# Nanobody design against a Poribacteria anti-sigma factor antagonist

The target is an anti-sigma factor antagonist from a Poribacteria bacterium.

Target sequence: MKESYVMFDITMDAQNTAIVHVQGKIIGNTVAQFRAEIEQQLQNGNNKLVIDLKNVSLLDSTALGVIIVTLQALQRSGGKLVLLNPQKAVRNVLEVTRLTSILEVYETEEAALNAFS

Starting nanobody (both chains numbered sequentially): QVQLVESGGGSVQAGGSLRLSCAASGRTFSKYIFAWFRQAPGKERENVAVINRSGSSTYYAESVKGRFTISRDNAKNTVYLQMNSLKPEDTAVYYCAALDKLNSNFIDPEAYDYWGQGTQVTVSS

Predicted starting complex, target first:
Amino acid sequence: MKESYVMFDITMDAQNTAIVHVQGKIIGNTVAQFRAEIEQQLQNGNNKLVIDLKNVSLLDSTALGVIIVTLQALQRSGGKLVLLNPQKAVRNVLEVTRLTSILEVYETEEAALNAFS
Amino acid sequence: QVQLVESGGGSVQAGGSLRLSCAASGRTFSKYIFAWFRQAPGKERENVAVINRSGSSTYYAESVKGRFTISRDNAKNTVYLQMNSLKPEDTAVYYCAALDKLNSNFIDPEAYDYWGQGTQVTVSS
């Protein structure tokens, strides 16, 4: 049986863009941890968010919901959310759900941070 | 560079509790991710718990979930492991370890650059 886990680390660039580095899987029980971490960033006043998906092997529809709700909240407050470096499986999910039309996805940290210029 | 010193180990009856402390020296404590590992006789060193820089995100090995809590106090440069409902299977030397950048291998001992000397925990039935 595969054990699902998720772990987060936050870094900030010089322009106060928060990069949320995620390790593991955002599915089932781990979605609650993801939601809590994102909510904490918003409560801290971080309205420019990069979600780094480089090390995320799986992401379910509830996790996508968290991302969409966060995007909408940030758009209303003048902020922005972008995605960084999703793996092939996660990228396929974004494509088949047509979320690539509303979510900006970048392949390098530099490109993602430039989206906030 | 960080130096790590564990304390709080000892002997306890099954069902009991212990709190381990890991004192870190250095001005860079807040930049590290910390973990507890343990090694029982005849077994490989295994991850017990991990905590990120701010303390906002934690990971627990399945065998300790619900019983152990990792925490950190950045003002005191100290990492803690609260161990409740201890079982004989928890008997091991417990090690504090530090890592300066989260990566996909964070549950592997090889990912960690800095280690304490270890503290013995013995749980008798």
């Amino acid at each position: 049986m595969k054990e699902s886990y998720v772990m987060f680390d936050i870094t900030m660039d010089a322009q106060n863009t928060a990069i949320v580095h995620v390790q593991g899987k955002i599915i089932g029980n781990t979605v609650a941890q993801f939601r809590a971490e994102i909510e904490q960033q918003l409560q801290n006043g971080n309205n420019k968010l990069v979600i780094d998906l480089k090390n995320v092997s799986l992401l379910d529809s509830t996790a996508l919901g968290v991302i969409i709700v966060t995007l909408q909240a940030l758009q209303r407050s003048g902020g922005k959310l972008v995605l960084l470096n999703p793996q092939k499986a996660v990228r396929n999910v974004l494509e088949v759900t047509r979320l690539t039309s509303i979510l900006e996805v970048y392949e390098t940290e530099e490109a993602a941070l430039n989206a906030f210029s | 560079q960080v130096q790590l010193v564990e304390s709080g180990g000892g002997s306890v009856q099954a069902g009991g509790s212990l709190r381990l402390s890991c004192a870190a020296s250095g001005r860079t404590f807040s930049k590290y991710i910390f973990a507890w590992f343990r090694q029982a006789p005849g077994k490989e060193r295994e991850n017990v718990a991990v905590i990120n820089r701010s303390g906002s995100s934690t990971y627990y090995a399945e065998s300790v979930k619900g019983r152990f809590t990792i925490s950190r106090d950045n003002a005191k440069n100290t990492v803690y492991l609260q161990m409740n409902s201890l079982k004989p299977e928890d008997t091991a030397v417990y090690y504090c370890a530090a890592l300066d950048k989260l990566n996909s291998n964070f549950i592997d001992p090889e990912a960690y650059d800095y280690w304490g000397q270890g503290t013995q925990v013995t749980v008798s039935s």

Every structure and binding outcome here comes from computation, not from measurement.

## CDR2 and the target's F8 backbone

The first step pairs I51W with N52S in the binder's CDR2. I51 grazes the target's M7, while N52 hydrogen-bonds to the backbone of target F8. The pair is predicted to hurt binding, so the starting design remains the current lead. The variant cannot be placed reliably. Tryptophan may be too bulky, or serine too short to reach F8.

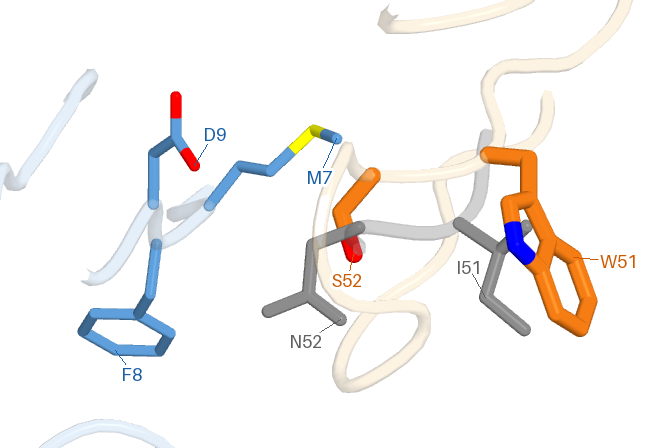
I51W and N52S near target M7, F8 and D9, with old side chains gray, new ones orange and the target blue. Only one of the repeated predictions is pictured each time, with dashes for its possible hydrogen bonds; some don't hold up in repeat predictions, and the text doesn't count them.

## CDR3 near the target's Q23

Next is S104P, at a CDR3 serine that makes a backbone hydrogen bond with target Q23. With proline, the binder is expected to bind more tightly, and it becomes the current lead. The pose shifts: P104 makes a backbone bond with target Y5 and rests against N55, while binder N103 takes over the Q23 bond. Binder I33 and N52 reach target M7 as L102 leaves it. Proline restricts the backbone, which may hold the loop in a useful shape.

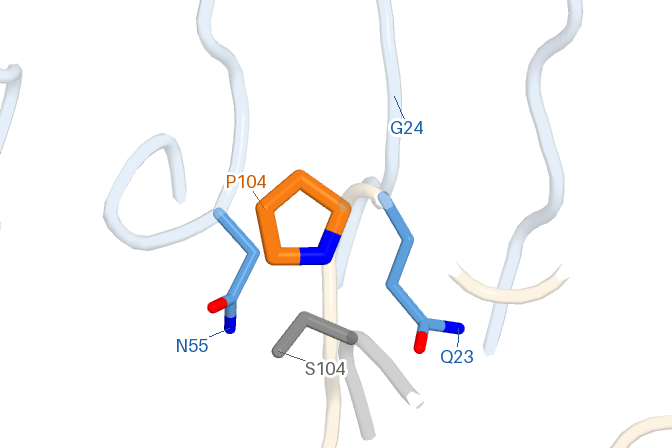
S104P beside target Q23, G24 and N55.

P104A replaces the proline touching target Y5 and N55. Predicted engagement falls below the current lead's, so proline stays. The pose moves again, with A104 bonding to Q23 as serine did and binder I33 and N52 leaving M7. This supports the idea that the ring's constraint matters.

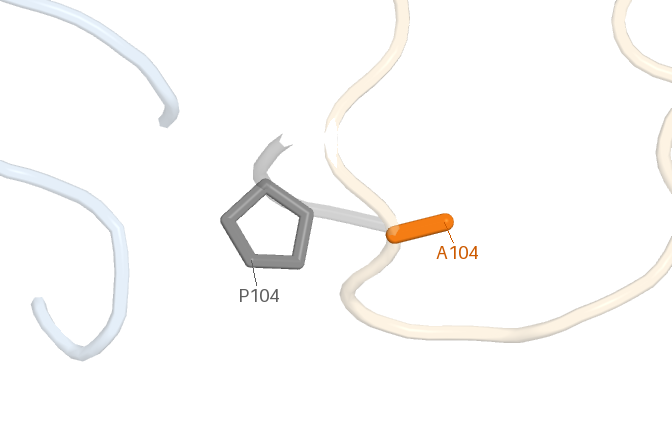
Close-up of P104A.

## Both loops along the Y5–D9 stretch

N52P and R53Y come together. Binder N52 touches target M7 and bonds to F8, and R53 forms a salt bridge with D9. The pair looks very damaging to predicted binding and is dropped. No reliable pose emerges. Proline lacks asparagine's amide and tyrosine lacks arginine's charge, so either could be responsible.

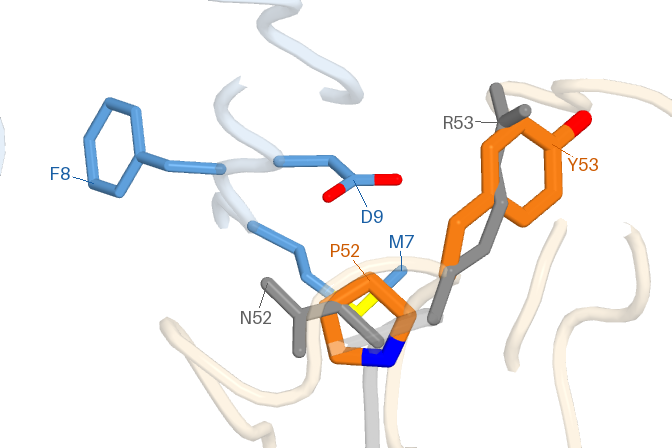
N52P and R53Y near target M7, F8 and D9.

K101R and I107F both fall in CDR3, where K101 has no lasting target contact and I107 leans on target Y5. The binder is expected to bind about as tightly, and the current lead stands. R101 stays unengaged, F107 meets target K2, and some contact with V6 and M7 fades elsewhere. These positions seem fairly permissive.

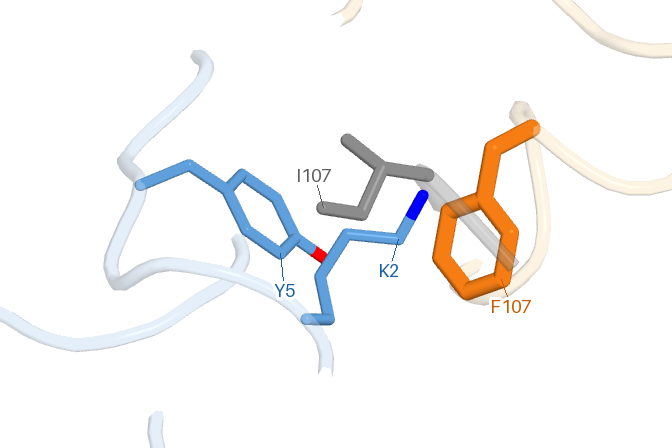
I107F with target K2 and Y5.

N103F changes the residue that makes a backbone bond with target Q23. Modelled engagement drops sharply, with no dependable pose, and the mutation is discarded. Phenylalanine could in principle make the same backbone bond, so the likely problem is room for its ring.

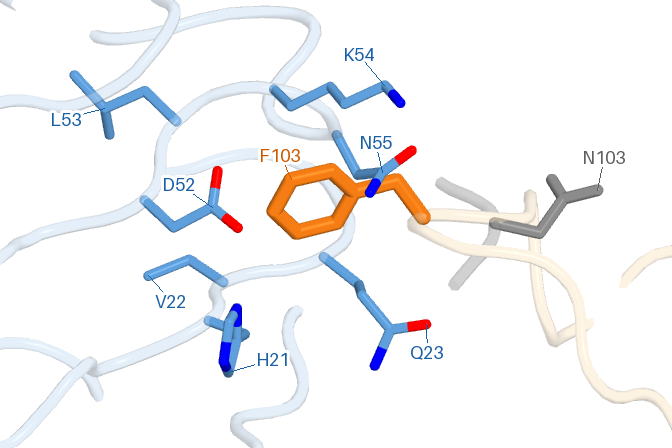
N103F, overlaid on the earlier pose, near target H21, Q23, K54 and N55.

N52H alone replaces the asparagine that meets target M7 and F8. It is predicted to hurt binding badly and is set aside, again without a trustworthy pose. Histidine can form hydrogen bonds, but its larger ring probably cannot match asparagine's geometry against the strand.

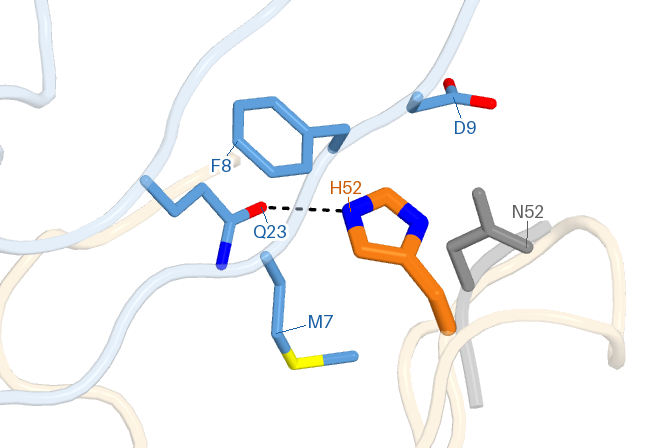
N52H among target M7, F8, D9 and Q23.

The next step combines S57G and F106I. Binder S57 touches target F8 and bonds to its backbone, while F106 nestles among Y5, V6, M7 and Q23. The binder is expected to bind far less tightly, and neither mutation is kept. Its placement is uncertain. Losing serine's hydroxyl or phenylalanine's broad face could each explain the result.

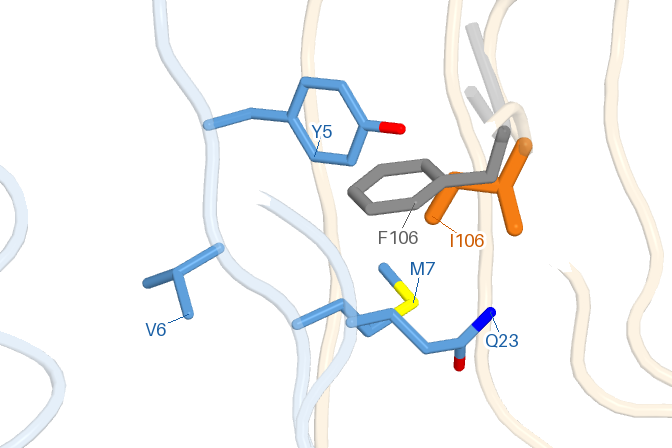
F106I with target Y5, V6, M7 and Q23.

S57N and L102Y change that same F8-binding serine and a leucine lying against target H21 and Q23. Predicted engagement improves, making this the current lead. N57 keeps the F8 bond and also reaches M7. Y102 keeps leucine's partners and adds packing and a hydrogen bond with D9. Both larger side chains offer polar groups suited to an exposed strand, though their contributions cannot be separated.

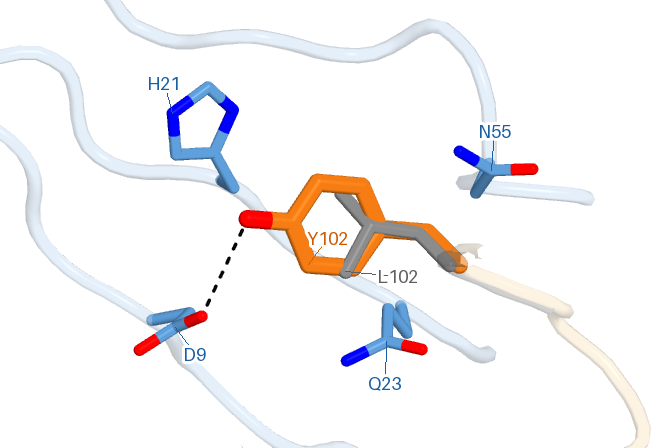
L102Y beside target D9, H21, Q23 and N55.

N52Q and F106Y are chemically modest mutations. Binder N52 now contacts target M7, F8 and D9, and F106 still sits among Y5, V6, M7 and Q23. Together they are predicted to harm binding severely and are dropped. No credible pose is found. Either an extra methylene or an added hydroxyl may be too much for a close fit.

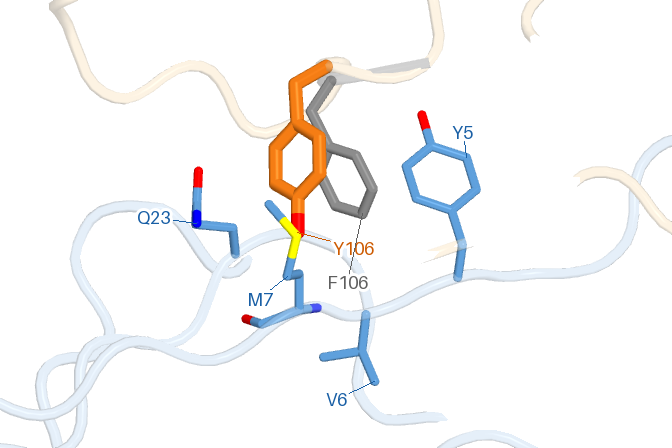
F106Y, overlaid on the earlier pose, with target Y5, V6, M7 and Q23.

## The binder residues around Y5, M7 and Q23

F106L and I107F alter that phenylalanine and its neighbor on target Y5. The binder is expected to bind much less tightly, so the current lead holds. In a shifted pose, L106 only brushes M7 and Q23, F107 touches Y5, and binder N52 loses its packing against M7 and D9. Since I107F was tolerated in an earlier pair, losing the ring at 106 is the likelier cause.

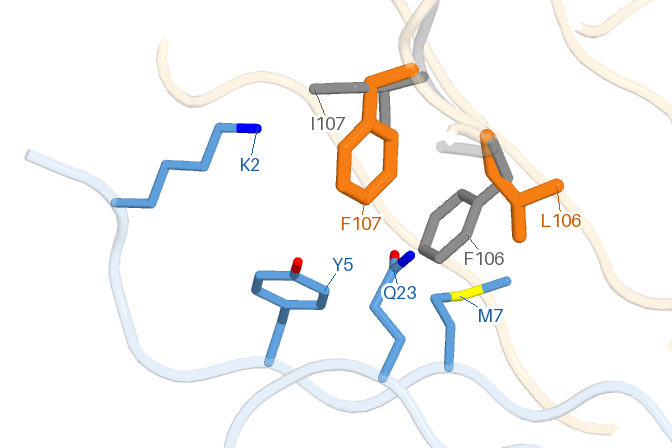
F106L and I107F near target K2, Y5, M7 and Q23.

V50T and N103S change a CDR2 valine touching target M7 and the asparagine with the backbone bond to Q23. Modelled engagement rises, and this becomes the current lead. T50 and S103 keep the same partners, so the contacts do not explain the gain. Serine's acceptance does fit the idea of limited room at 103.

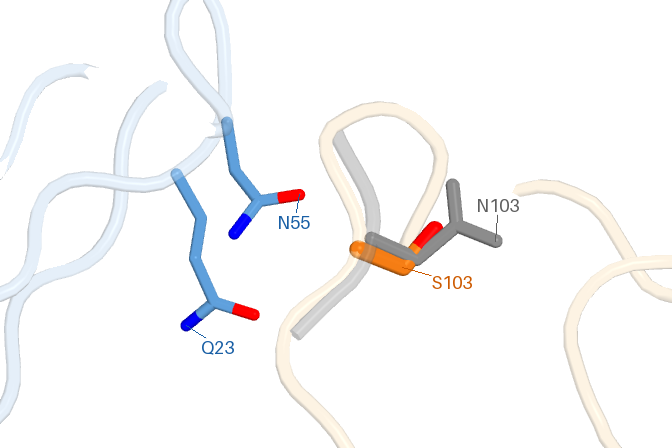
N103S beside target Q23 and N55.

Y59I and L99M follow. Binder Y59 rests against target Y5, while L99 has no persistent partner on the target. The pair is predicted to weaken binding greatly and is not kept. The variant has no reliable pose. Lost aromatic packing is a plausible cause, but L99M could also disturb CDR3.

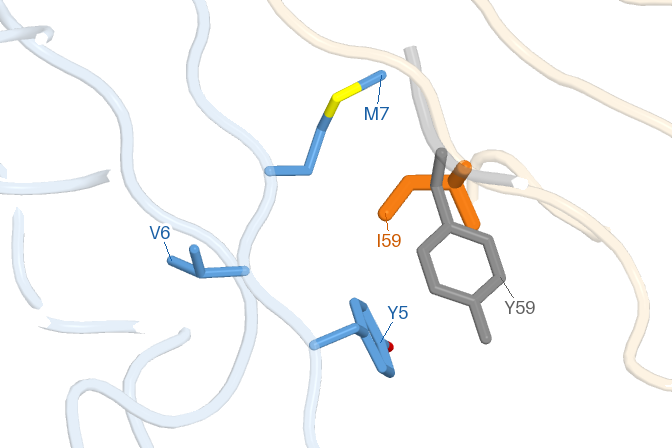
Y59I near target Y5, V6 and M7.

F106P, on its own, replaces the ring contacting target Y5, V6, M7 and Q23. The binder is expected to bind less tightly, so phenylalanine stays. P106 retains Y5 and Q23 but loses V6 and M7, and binder N52 also leaves M7. Proline seems too small to cover the whole patch.

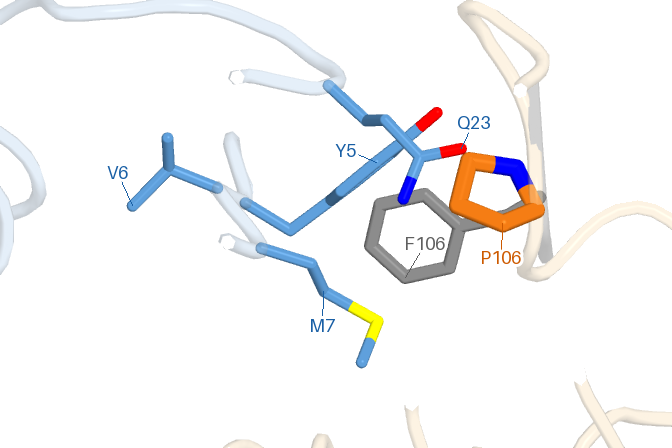
F106P with target Y5, V6, M7 and Q23.

R53M and I107V change an arginine that now only skims target D9 and the isoleucine on Y5. Predicted engagement is comparable, and the current lead is unchanged. M53 likewise skims D9, and V107 still touches Y5. Binder S54 gains a hydrogen bond to D9, and D108 a salt bridge with target K2. Arginine's charge appears dispensable in this setting.

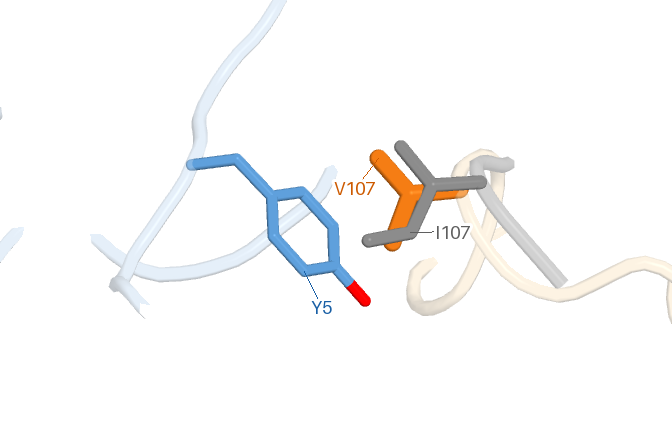
I107V beside target Y5.

## The whole interface

The best design carries V50T, S57N, L102Y, N103S and S104P. It is predicted to bind far better than the start, with moderate confidence in the modelled interface.

Final nanobody: QVQLVESGGGSVQAGGSLRLSCAASGRTFSKYIFAWFRQAPGKERENVATINRSGSNTYYAESVKGRFTISRDNAKNTVYLQMNSLKPEDTAVYYCAALDKYSPNFIDPEAYDYWGQGTQVTVSS

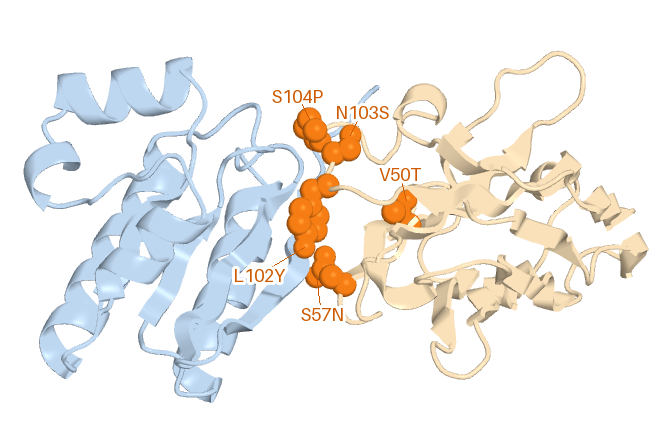
The final complex, with the target pale blue, the binder pale orange and side chains that differ from the start as orange spheres.

The predictions favor a binder that covers the target's Y5–D9 stretch and neighboring Q23. In CDR2, they favor asparagines at 52 and 57 to bond with the F8 backbone, a compact residue at 50 against M7, and probably tyrosine at 59 against Y5. In CDR3, they favor tyrosine at 102 reaching D9, a small polar residue at 103, proline at 104, and phenylalanine at 106 spanning Y5, V6, M7 and Q23.

Binder positions 53, 101 and 107 look more forgiving. The changes to avoid are bulk at 103, loss of proline at 104, and replacement of N52 or F106, although most substitutions at those last two were tried only in pairs.